# A minibinder against a bacterial STAS domain-containing protein

The target, a bacterial STAS domain-containing protein: MPTIFCVLGKQGSTMSIDTLALGSEISIRNIQPLYQKLLELLHRVDELILDAGELHKVDTAGAQLLYLFALSCDKRGLKLSWQQAQPAFIAQLTRLGIRIPTLDSDFEKETLNEDNPRS

The starting design, a 79-residue minibinder: GWAKVTVNGRKQLVLAQFAPGFLRLYPEGATVDIEPVDDPEAYVRARPDDDPDDRRAAIILSRLADGEPSEDLFADDDD

Structure prediction before any mutation:
């Protein structure tokens, strides 16, 4: 009884979920290996969690990479979520004027004080 | 769409929807100019002397925006 065949393929119909750690910096110098990894995962998983727990520095190229990747996930029906996004990272996205749709429950809530009178 | 943003003579390619926000983020006194770009890869190929990191980033972002190739086009490495 050759159980070895079963090991090669996806046996169940359960979702494939993976987590990718983004590291401490995403910049124009390291955008290429991240892009390659993101493309591989786009093909291989049904859900991807981006771990931004150590991510403190993003330049314009990195922010646009993450934005465009999020759009690609939505287009393909891949569920993208984030964990541990740091305040410094969020502030950098805000400075650049970049809004990543999937990075969001706090961002999306917009419980900002700008609309109500400060008094 | 895409735009070339020039800040104090330094240029980079960005998504056109983000280009207006750059004007608000740069310090006063910076010279900022924004020009549309139809085809980022053609733009990059016409400018082989530009910073290689900028060229590579423009190609990556353009291909990601274009959709998903089933193969790893970026692994071409030669281009």
């Amino acid at each position: 009884m050759p159980t070895i065949f079963c090991v090669l393929g996806k046996q169940g119909s359960t979702m494939s979920i993976d987590t990718l750690a983004l590291g401490s910096e995403i910049s124009i110098r390291n955008i290429q290996p991240l892009y390659q990894k993101l493309l591989e995962l786009l093909h291989r998983v049904d859900e991807l969690i981006l771990d931004a727990g150590e991510l403190h520095k993003v330049d314009t190229a990195g922010a646009q990479l993450l934005y465009l990747f999020a759009l690609s996930c939505d287009k393909r029906g891949l569920k993208l979520s984030w964990q541990q996004a740091q305040p410094a990272f969020i502030a950098q996205l805000t400075r650049l004027g970049i809004r990543i749709p999937t990075l969001d429950s706090d961002f999306e809530k917009e419980t900002l004080n700008e609309d109500n009178p400060r008094s | 769409g895409w735009a070339k943003v020039t800040v104090n003579g330094r240029k980079q390619l960005v998504l056109a929807q983000f280009a207006p926000g750059f004007l608000r983020l740069y310090p006063e006194g910076a010279t900022v100019d924004i020009e549309p770009v139809d085809d980022p890869e053609a733009y990059v190929r016409a400018r082989p002397d530009d910073d290689p990191d900028d060229r590579r980033a423009a190609i990556i972002l353009s291909r990601l925006a274009d959709g998903e190739p089933s193969e790893d086009l970026f692994a071409d490495d030669d281009d």

The site is mostly helical. Target Ile28, Ile31, Tyr35, Leu65, Leu68 and Phe69 form a nonpolar stretch, bordered by Gln32 and Gln64, and the binder lays helix 3 along it. The binder's strand 2 runs past target Gln64, while its helix 1 meets target Thr60, Tyr67, Arg95, Leu96 and Ile98.

Structures and outcomes alike come from computation, not from an assay. Each step compares a variant with the parent, the best design up to that point.

## Step 1: Leu25Gln and Pro69Tyr

The Leu25Gln, Pro69Tyr variant is a stronger predicted binder than the starting design. In helix 1, Leu25 rests against target Arg95 and Leu96, whereas glutamine only grazes target Thr60 and Leu96. Binder Val14 also loses contact with target Gln64. At loop position 69, proline has no lasting partner, but tyrosine reaches target Leu39, Leu42, Ser72 and Arg76. The new patch is conspicuous, yet the gain cannot be assigned to either swap. Both are carried forward.

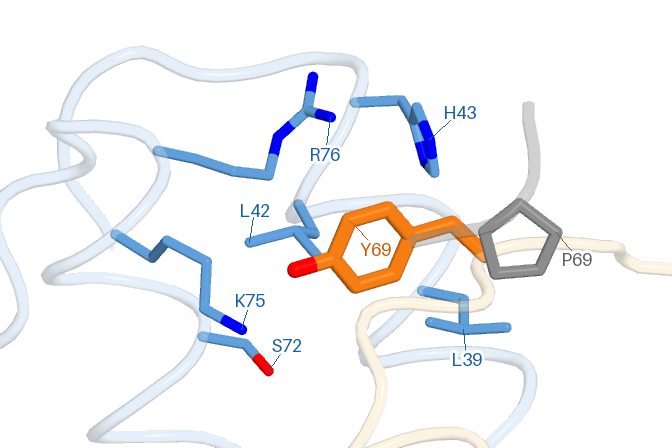
Pro69Tyr, with the old side chain in gray and the new in orange, beside target Leu39, Leu42, His43, Ser72 and Arg76 in blue. Only one of the repeated predictions is pictured each time, with dashes for its possible hydrogen bonds; the description keeps to bonds found in a majority of the models.

## Step 2: Phe18Arg and Ala65Asp

The predicted affinity of the Phe18Arg, Ala65Asp variant comes out far behind the parent's. In the parent, Phe18 of helix 1 lies against target Gln64, Tyr67 and Ile98, and Ala65 of helix 3 against target Leu68. The variant cannot be placed reliably on the target, so its contacts are unknown. Both swaps bring charge into largely nonpolar surroundings, a likely cost, and neither is kept.

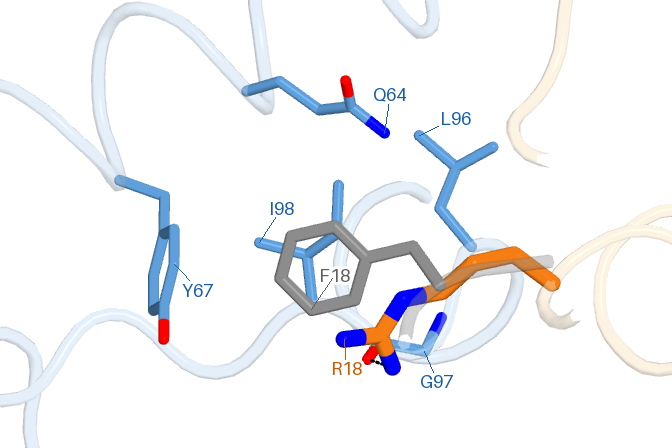
Phe18Arg with target Gln64, Tyr67, Leu96 and Ile98.

## Step 3: Ala19Val and Asp79Gln

Together, Ala19Val and Asp79Gln are predicted to strengthen binding. Neither position 19 in helix 1 nor position 79 at the binder's C-terminus holds a consistent contact with the target, before or after. The contacts therefore do not explain the gain. Both swaps join the parent.

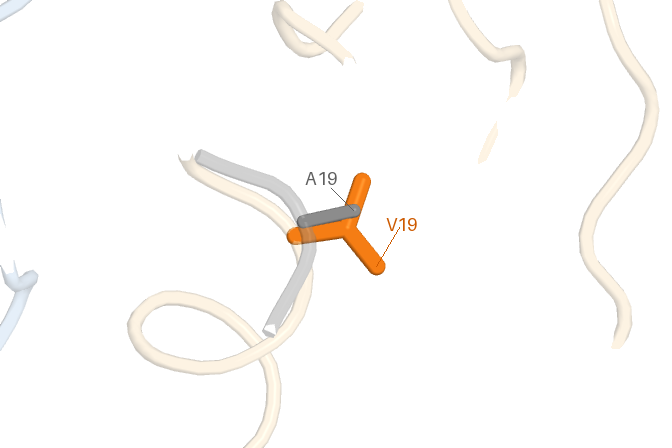
Ala19Val, with no target residue near enough to draw.

## Step 4: Leu15Gln and Leu64Lys

As modelled, the Leu15Gln, Leu64Lys variant engages the target far less strongly than the parent does. Binder Leu15, in strand 2, leans on target Tyr67 and Leu68 and makes a backbone hydrogen bond to target Gln64. Binder Leu64, in helix 3, sits among target Tyr35, Leu65 and Leu68. No trustworthy arrangement emerges for the variant. Burying an amide or a charge where leucine lay probably costs too much lost hydration. The parent stays.

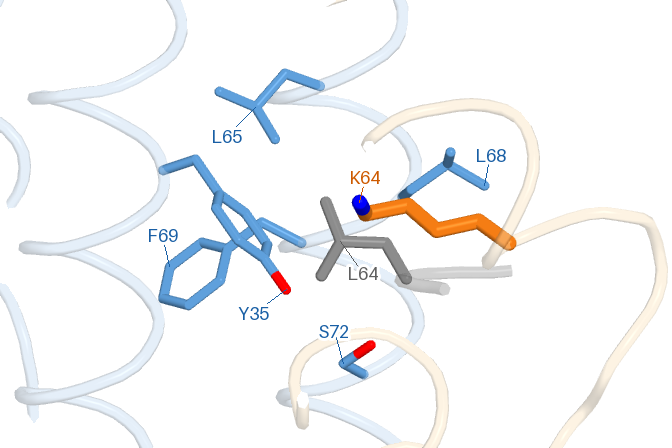
Leu64Lys with target Tyr35, Leu65, Leu68, Phe69 and Ser72.

## Step 5: Leu64Asp and Ala65Val

If the binder takes Leu64Asp and Ala65Val, its complex is expected to form far less readily. Asp64 hydrogen-bonds to target Ser72 but makes none of leucine's nonpolar contacts, and Val65 lacks alanine's contact with target Leu68. Binder Leu15 and Leu73 also part from target Leu68 and Tyr35, respectively. A hydrogen bond at the rim seems a poor substitute for packing at the centre. The pair is dropped.

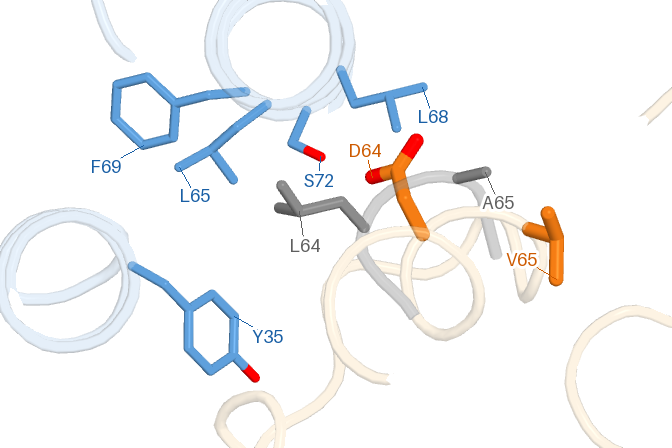
Leu64Asp and Ala65Val with target Tyr35, Leu65, Leu68 and Ser72.

## Step 6: Asp54Phe

Carrying Asp54Phe, the binder is predicted to bind more strongly than the parent. Old and new side chains at this helix 3 position only brush target Ile28. Neighbouring binder Asp53 now settles against that isoleucine, while binder Gln25 loses a hydrogen bond to target Thr60 and binder Leu64 loses touch with target Phe69. Removing a charge near a nonpolar residue may help, but the contacts offer no clear explanation. The swap is carried forward.

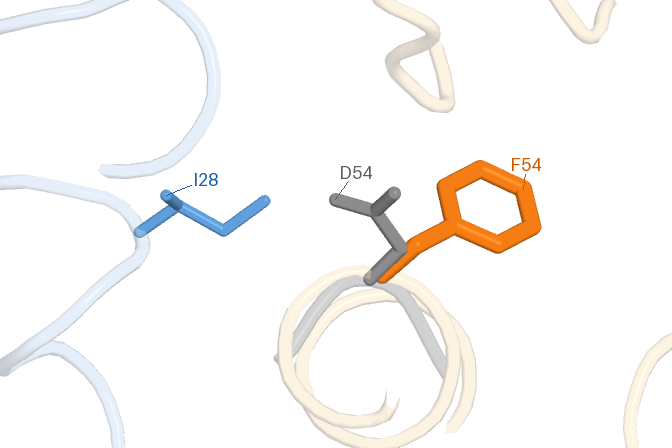
Asp54Phe with target Ile28.

## Step 7: Phe18Leu

The Phe18Leu variant is computed to bind about as well as the parent. Leucine keeps the contacts with target Gln64 and Ile98 but not with Tyr67. The hydrogen bond from binder Gln17 to target Tyr67 also goes, as does the contact of binder Gln25 with target Leu96. A smaller nonpolar side chain apparently suffices here. With no gain, Phe18 stays.

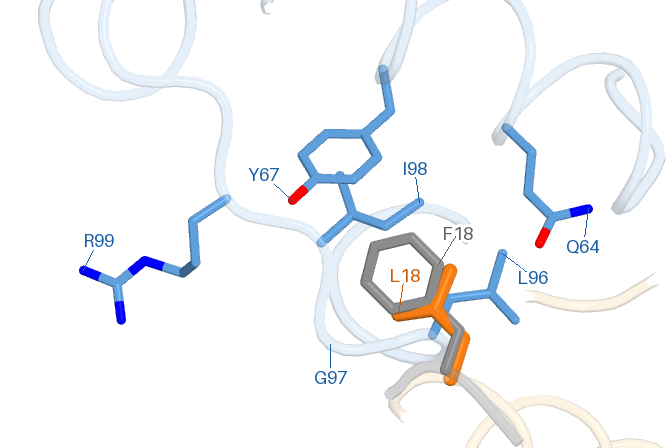
Phe18Leu with target Gln64, Tyr67, Leu96 and Ile98.

## Step 8: Leu15Pro and Tyr69Leu

The modelled affinity of the Leu15Pro, Tyr69Leu variant falls far behind the parent's. Pro15 touches target Gln64 but loses the backbone hydrogen bond to it, along with the packing against target Tyr67 and Leu68. Leu69 retains target Leu39, Leu42 and Arg76, but gives up both packing and a backbone hydrogen bond with target His43. Proline has no backbone NH and fits strands poorly, making it the likelier culprit, though it is not tested alone. Neither swap is kept.

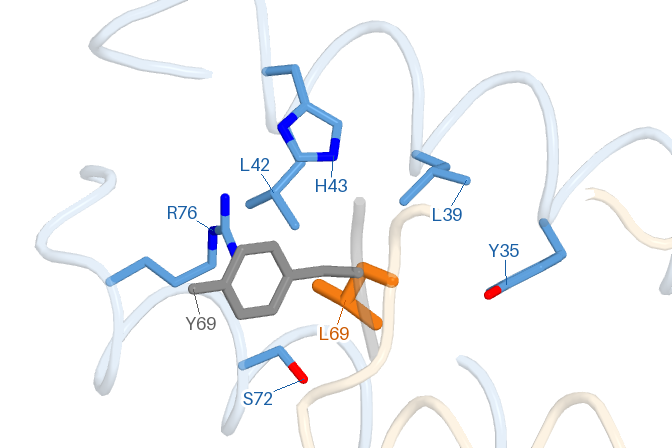
Tyr69Leu with target Leu39, Leu42, His43 and Arg76.

## Step 9: Ile60Leu and Leu64Val

Ile60Leu and Leu64Val, both in helix 3, are together predicted to weaken binding. Leu60 keeps target Gln32 and Tyr35 and adds Ile31. Val64 keeps target Tyr35, Leu65 and Leu68 and adds a backbone hydrogen bond to Ser72. These contacts do not account for the loss. Valine is shorter than leucine and less suited to a helix, which may matter. The parent is unchanged.

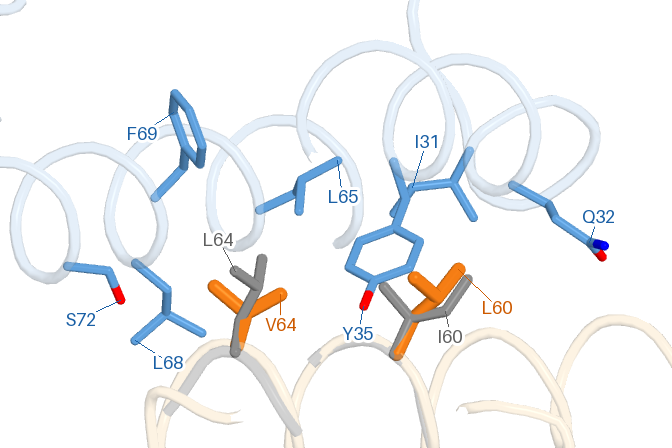
Leu64Val and Ile60Leu with target Ile31, Gln32, Tyr35, Leu65 and Leu68.

## Step 10: Gln17Lys

In the prediction, the Gln17Lys variant engages the target about as strongly as the parent. Lysine preserves the hydrogen bond from helix 1 to target Tyr67 and also lies against that residue, while binder Gln25 gains contact with target Arg95. Either long polar side chain seems able to serve, and Gln17 remains.

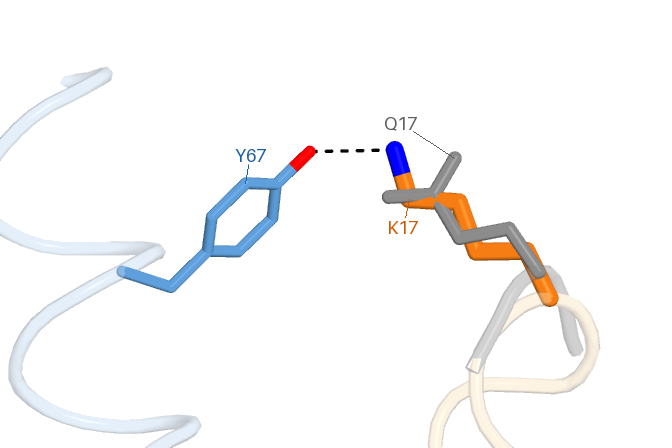
Gln17Lys with target Tyr67.

## Step 11: Gln17Tyr and Leu61Ala

With Gln17Tyr and Leu61Ala, the complex is expected to form far less readily. Tyr17 only skims target Tyr67, without glutamine's hydrogen bond. In helix 3, Leu61 fills the space by target Gln64, Leu65 and Leu68, whereas alanine scarcely reaches Leu68. Binder Phe18, Gln25 and Ala57 lose contacts as well, although binder Gln12, Arg56 and Phe74 gain some. A gap in the middle of the interface is a plausible cause, and the lost hydrogen bond may add to it. Both swaps are dropped.

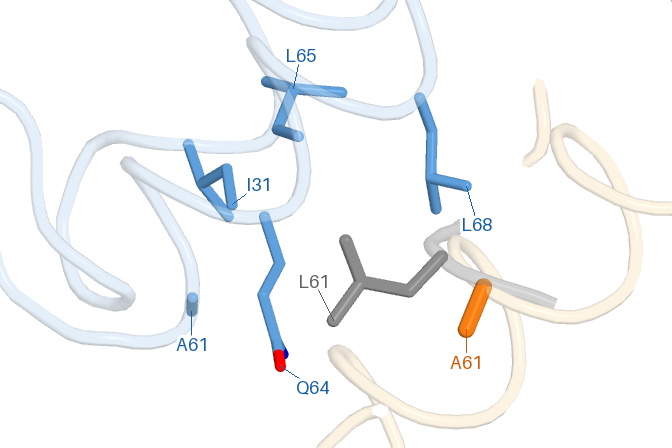
Leu61Ala with target Ile31, Ala61, Gln64, Leu65 and Leu68.

## Step 12: Arg56Trp and Leu61Glu

Carrying Arg56Trp and Leu61Glu, the binder is predicted to bind far more weakly than the parent. Arg56 in helix 3 touches and hydrogen-bonds to target Gln32, while tryptophan meets target Ile28 instead. Glu61 holds none of leucine's contacts. The binder shifts on the target, and its Ala57, Ile60 and Ala65 come away from target Ile28, Gln32 and Leu68, respectively. A carboxylate resisting burial could drive this movement, though the tryptophan may share the blame. The parent stays.

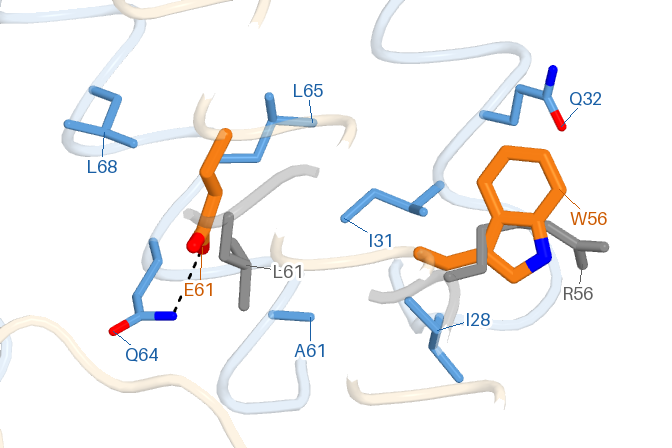
Arg56Trp and Leu61Glu with target Ile28, Gln32, Gln64, Leu65 and Leu68.

## Step 13: Gly21Ser

The Gly21Ser variant is predicted to be roughly equivalent to the parent. Glycine in helix 1 lies just within reach of target Arg95 and Leu96, and serine makes firmer contact with Leu96. Binder Gln25 loses that same partner, while binder Leu64 regains target Phe69. These changes may offset one another, and the swap is not adopted.

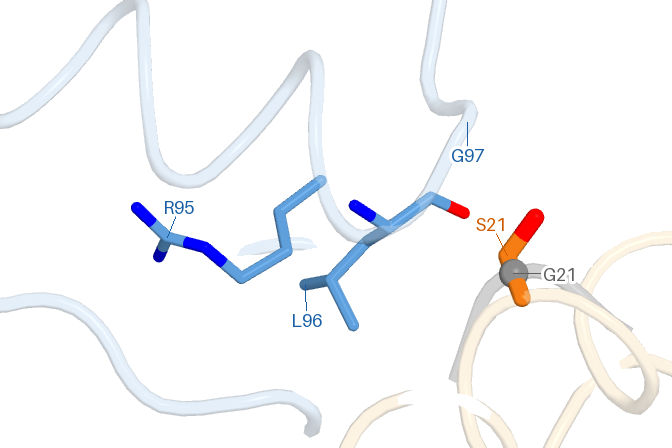
Gly21Ser with target Arg95, Leu96 and Gly97.

## Step 14: Gln12Glu and Tyr69Pro

The computed affinity of the Gln12Glu, Tyr69Pro variant comes out about even with the parent's. Position 12 in strand 2 grazes target Thr60 and Ala61 with either side chain. Pro69 keeps target Leu39 but loses Leu42, His43 and Arg76, while binder Leu64 picks up target Phe69. The tyrosine's broad patch thus seems to contribute less than its size suggests, unless the other changes compensate. Neither swap is kept.

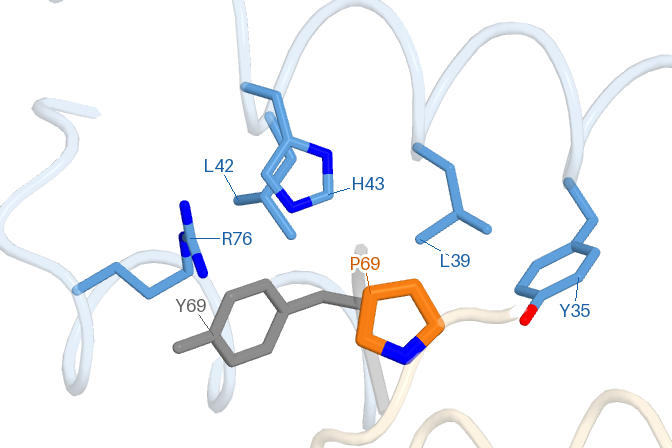
Tyr69Pro with target Tyr35, Leu39, Leu42, His43 and Arg76.

## Step 15: Glu28Ala and Tyr69Pro

Glu28Ala with Tyr69Pro is predicted to leave binding essentially unchanged. Binder position 28, in a loop, has no stable partner in either form. Pro69 now only brushes target Leu39, His43 and Arg76, and the backbone hydrogen bond to His43 is gone. An even result with a different companion swap strengthens the inference that Tyr69 is dispensable, and cautions against crediting it for step 1. The parent stands.

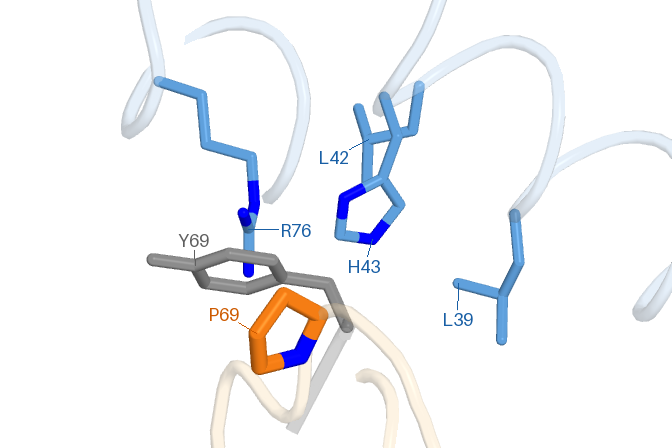
Tyr69Pro with target Leu39, Leu42, His43 and Arg76.

## Step 16: Ser70Asp

As modelled, the Ser70Asp variant engages the target about as strongly as the parent. Serine in this binder loop makes a backbone hydrogen bond to target His43, and aspartate makes no persistent contact. The bond appears to be worth little, perhaps because water readily replaces it at the edge of the site. Ser70 is retained.

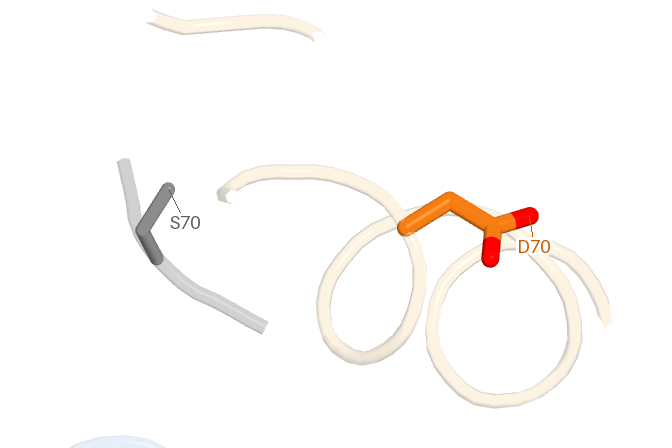
Ser70Asp, with the old binder laid onto the new pose and no target residue near enough to draw.

## Step 17: Leu15Phe and Leu64Phe

If the binder takes Leu15Phe and Leu64Phe, its complex is expected to form less readily. Phe15 keeps the backbone hydrogen bond to target Gln64 and the contact with Tyr67, but loses Leu68. Phe64 adds target Leu39 and Phe69 to leucine's partners. Binder Tyr69 gains a hydrogen bond to target Arg76, and binder Gln25 leaves target Leu96. Wider contact need not mean better fit: one or both rigid rings may suit the surface less well than leucine. The pair is dropped.

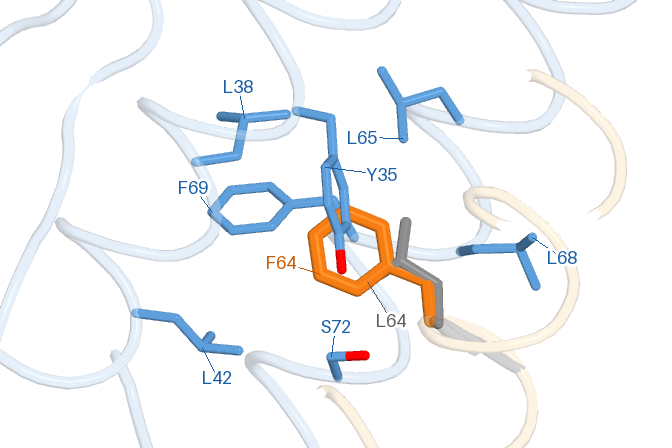
Leu64Phe with target Tyr35, Leu65, Leu68, Phe69 and Ser72.

## Step 18: Phe22Tyr

Carrying Phe22Tyr, the binder is predicted to bind much as the parent does. The ring in helix 1 still rests on target Thr60 and now reaches target Leu96, while binder Leu64 regains target Phe69. The added hydroxyl seems to be accommodated without benefit, so Phe22 stays.

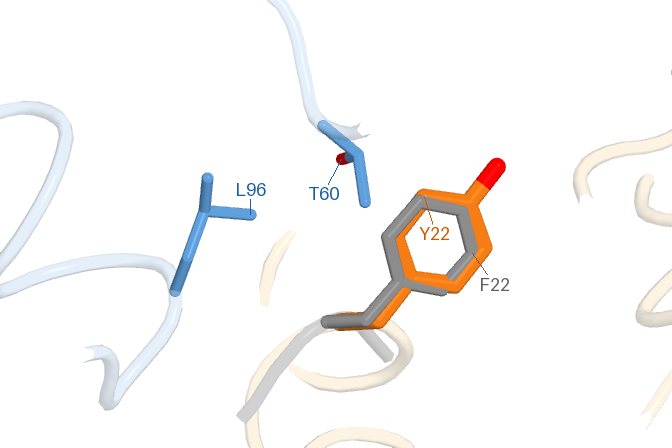
Phe22Tyr with target Thr60 and Leu96.

## Step 19: Leu61Tyr

The Leu61Tyr variant is computed to be about as strong a binder as the parent. Tyrosine keeps target Gln64 and Leu68, trades target Leu65 for Ala61, and hydrogen-bonds to Gln64. Binder Leu15, Gln25 and Leu64 lose target Leu68, Leu96 and Leu65, respectively. Unlike alanine or glutamate, tyrosine supplies uncharged bulk, which may be why it is tolerated. Leu61 is retained.

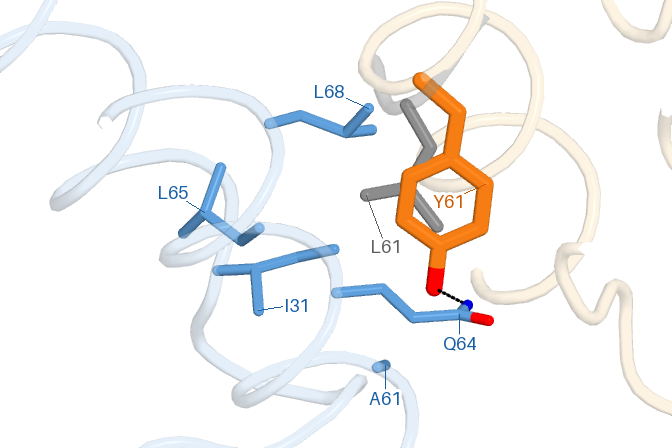
Leu61Tyr with target Ile31, Ala61, Gln64, Leu65 and Leu68.

## The resulting design

The best design is the one formed in step 6, carrying Ala19Val, Leu25Gln, Asp54Phe, Pro69Tyr and Asp79Gln. It ranks far above the start in predicted binding, and its interface is modelled with confidence.

Its sequence: GWAKVTVNGRKQLVLAQFVPGFLRQYPEGATVDIEPVDDPEAYVRARPDDDPDFRRAAIILSRLADGEYSEDLFADDDQ

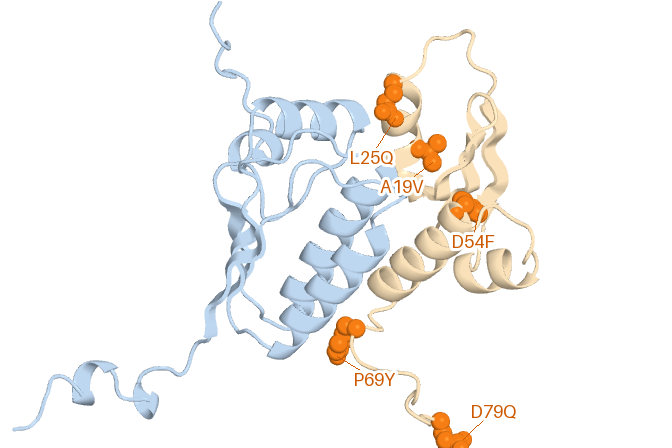
The whole final complex, with the target in pale blue, the binder in pale orange and the side chains that differ from the start as orange spheres.

## What this target wants

The predictions favor a well-fitted nonpolar core over target Tyr35, Leu65, Tyr67 and Leu68. On the binder, leucine fares best at positions 15 and 64, with the backbone at 15 free to hydrogen-bond to target Gln64. Position 61 suits a large uncharged side chain, leucine or tyrosine, and position 18 accepts phenylalanine or leucine. Binder Ile60 and Ala65 complete this surface, with Arg56 and Gln17 hydrogen-bonding to target Gln32 and Tyr67 alongside it.

The rim is more permissive. Binder position 17 takes glutamine or lysine, 21 glycine or serine, and 22 phenylalanine or tyrosine, while the loop contacts at 69 and 70 appear optional. Phenylalanine is favored over aspartate at 54, as is the pair Val19 and Gln79 over the starting residues, although direct contacts explain neither preference.

The predictions disfavor variants that put charge at binder positions 18, 61, 64 or 65, place proline or glutamine at 15, shrink 61 or 64, or enlarge both 15 and 64 to phenylalanine. Each of these losses comes from paired swaps, so the evidence speaks more firmly for preserving the core as a whole than for the cost of any one change.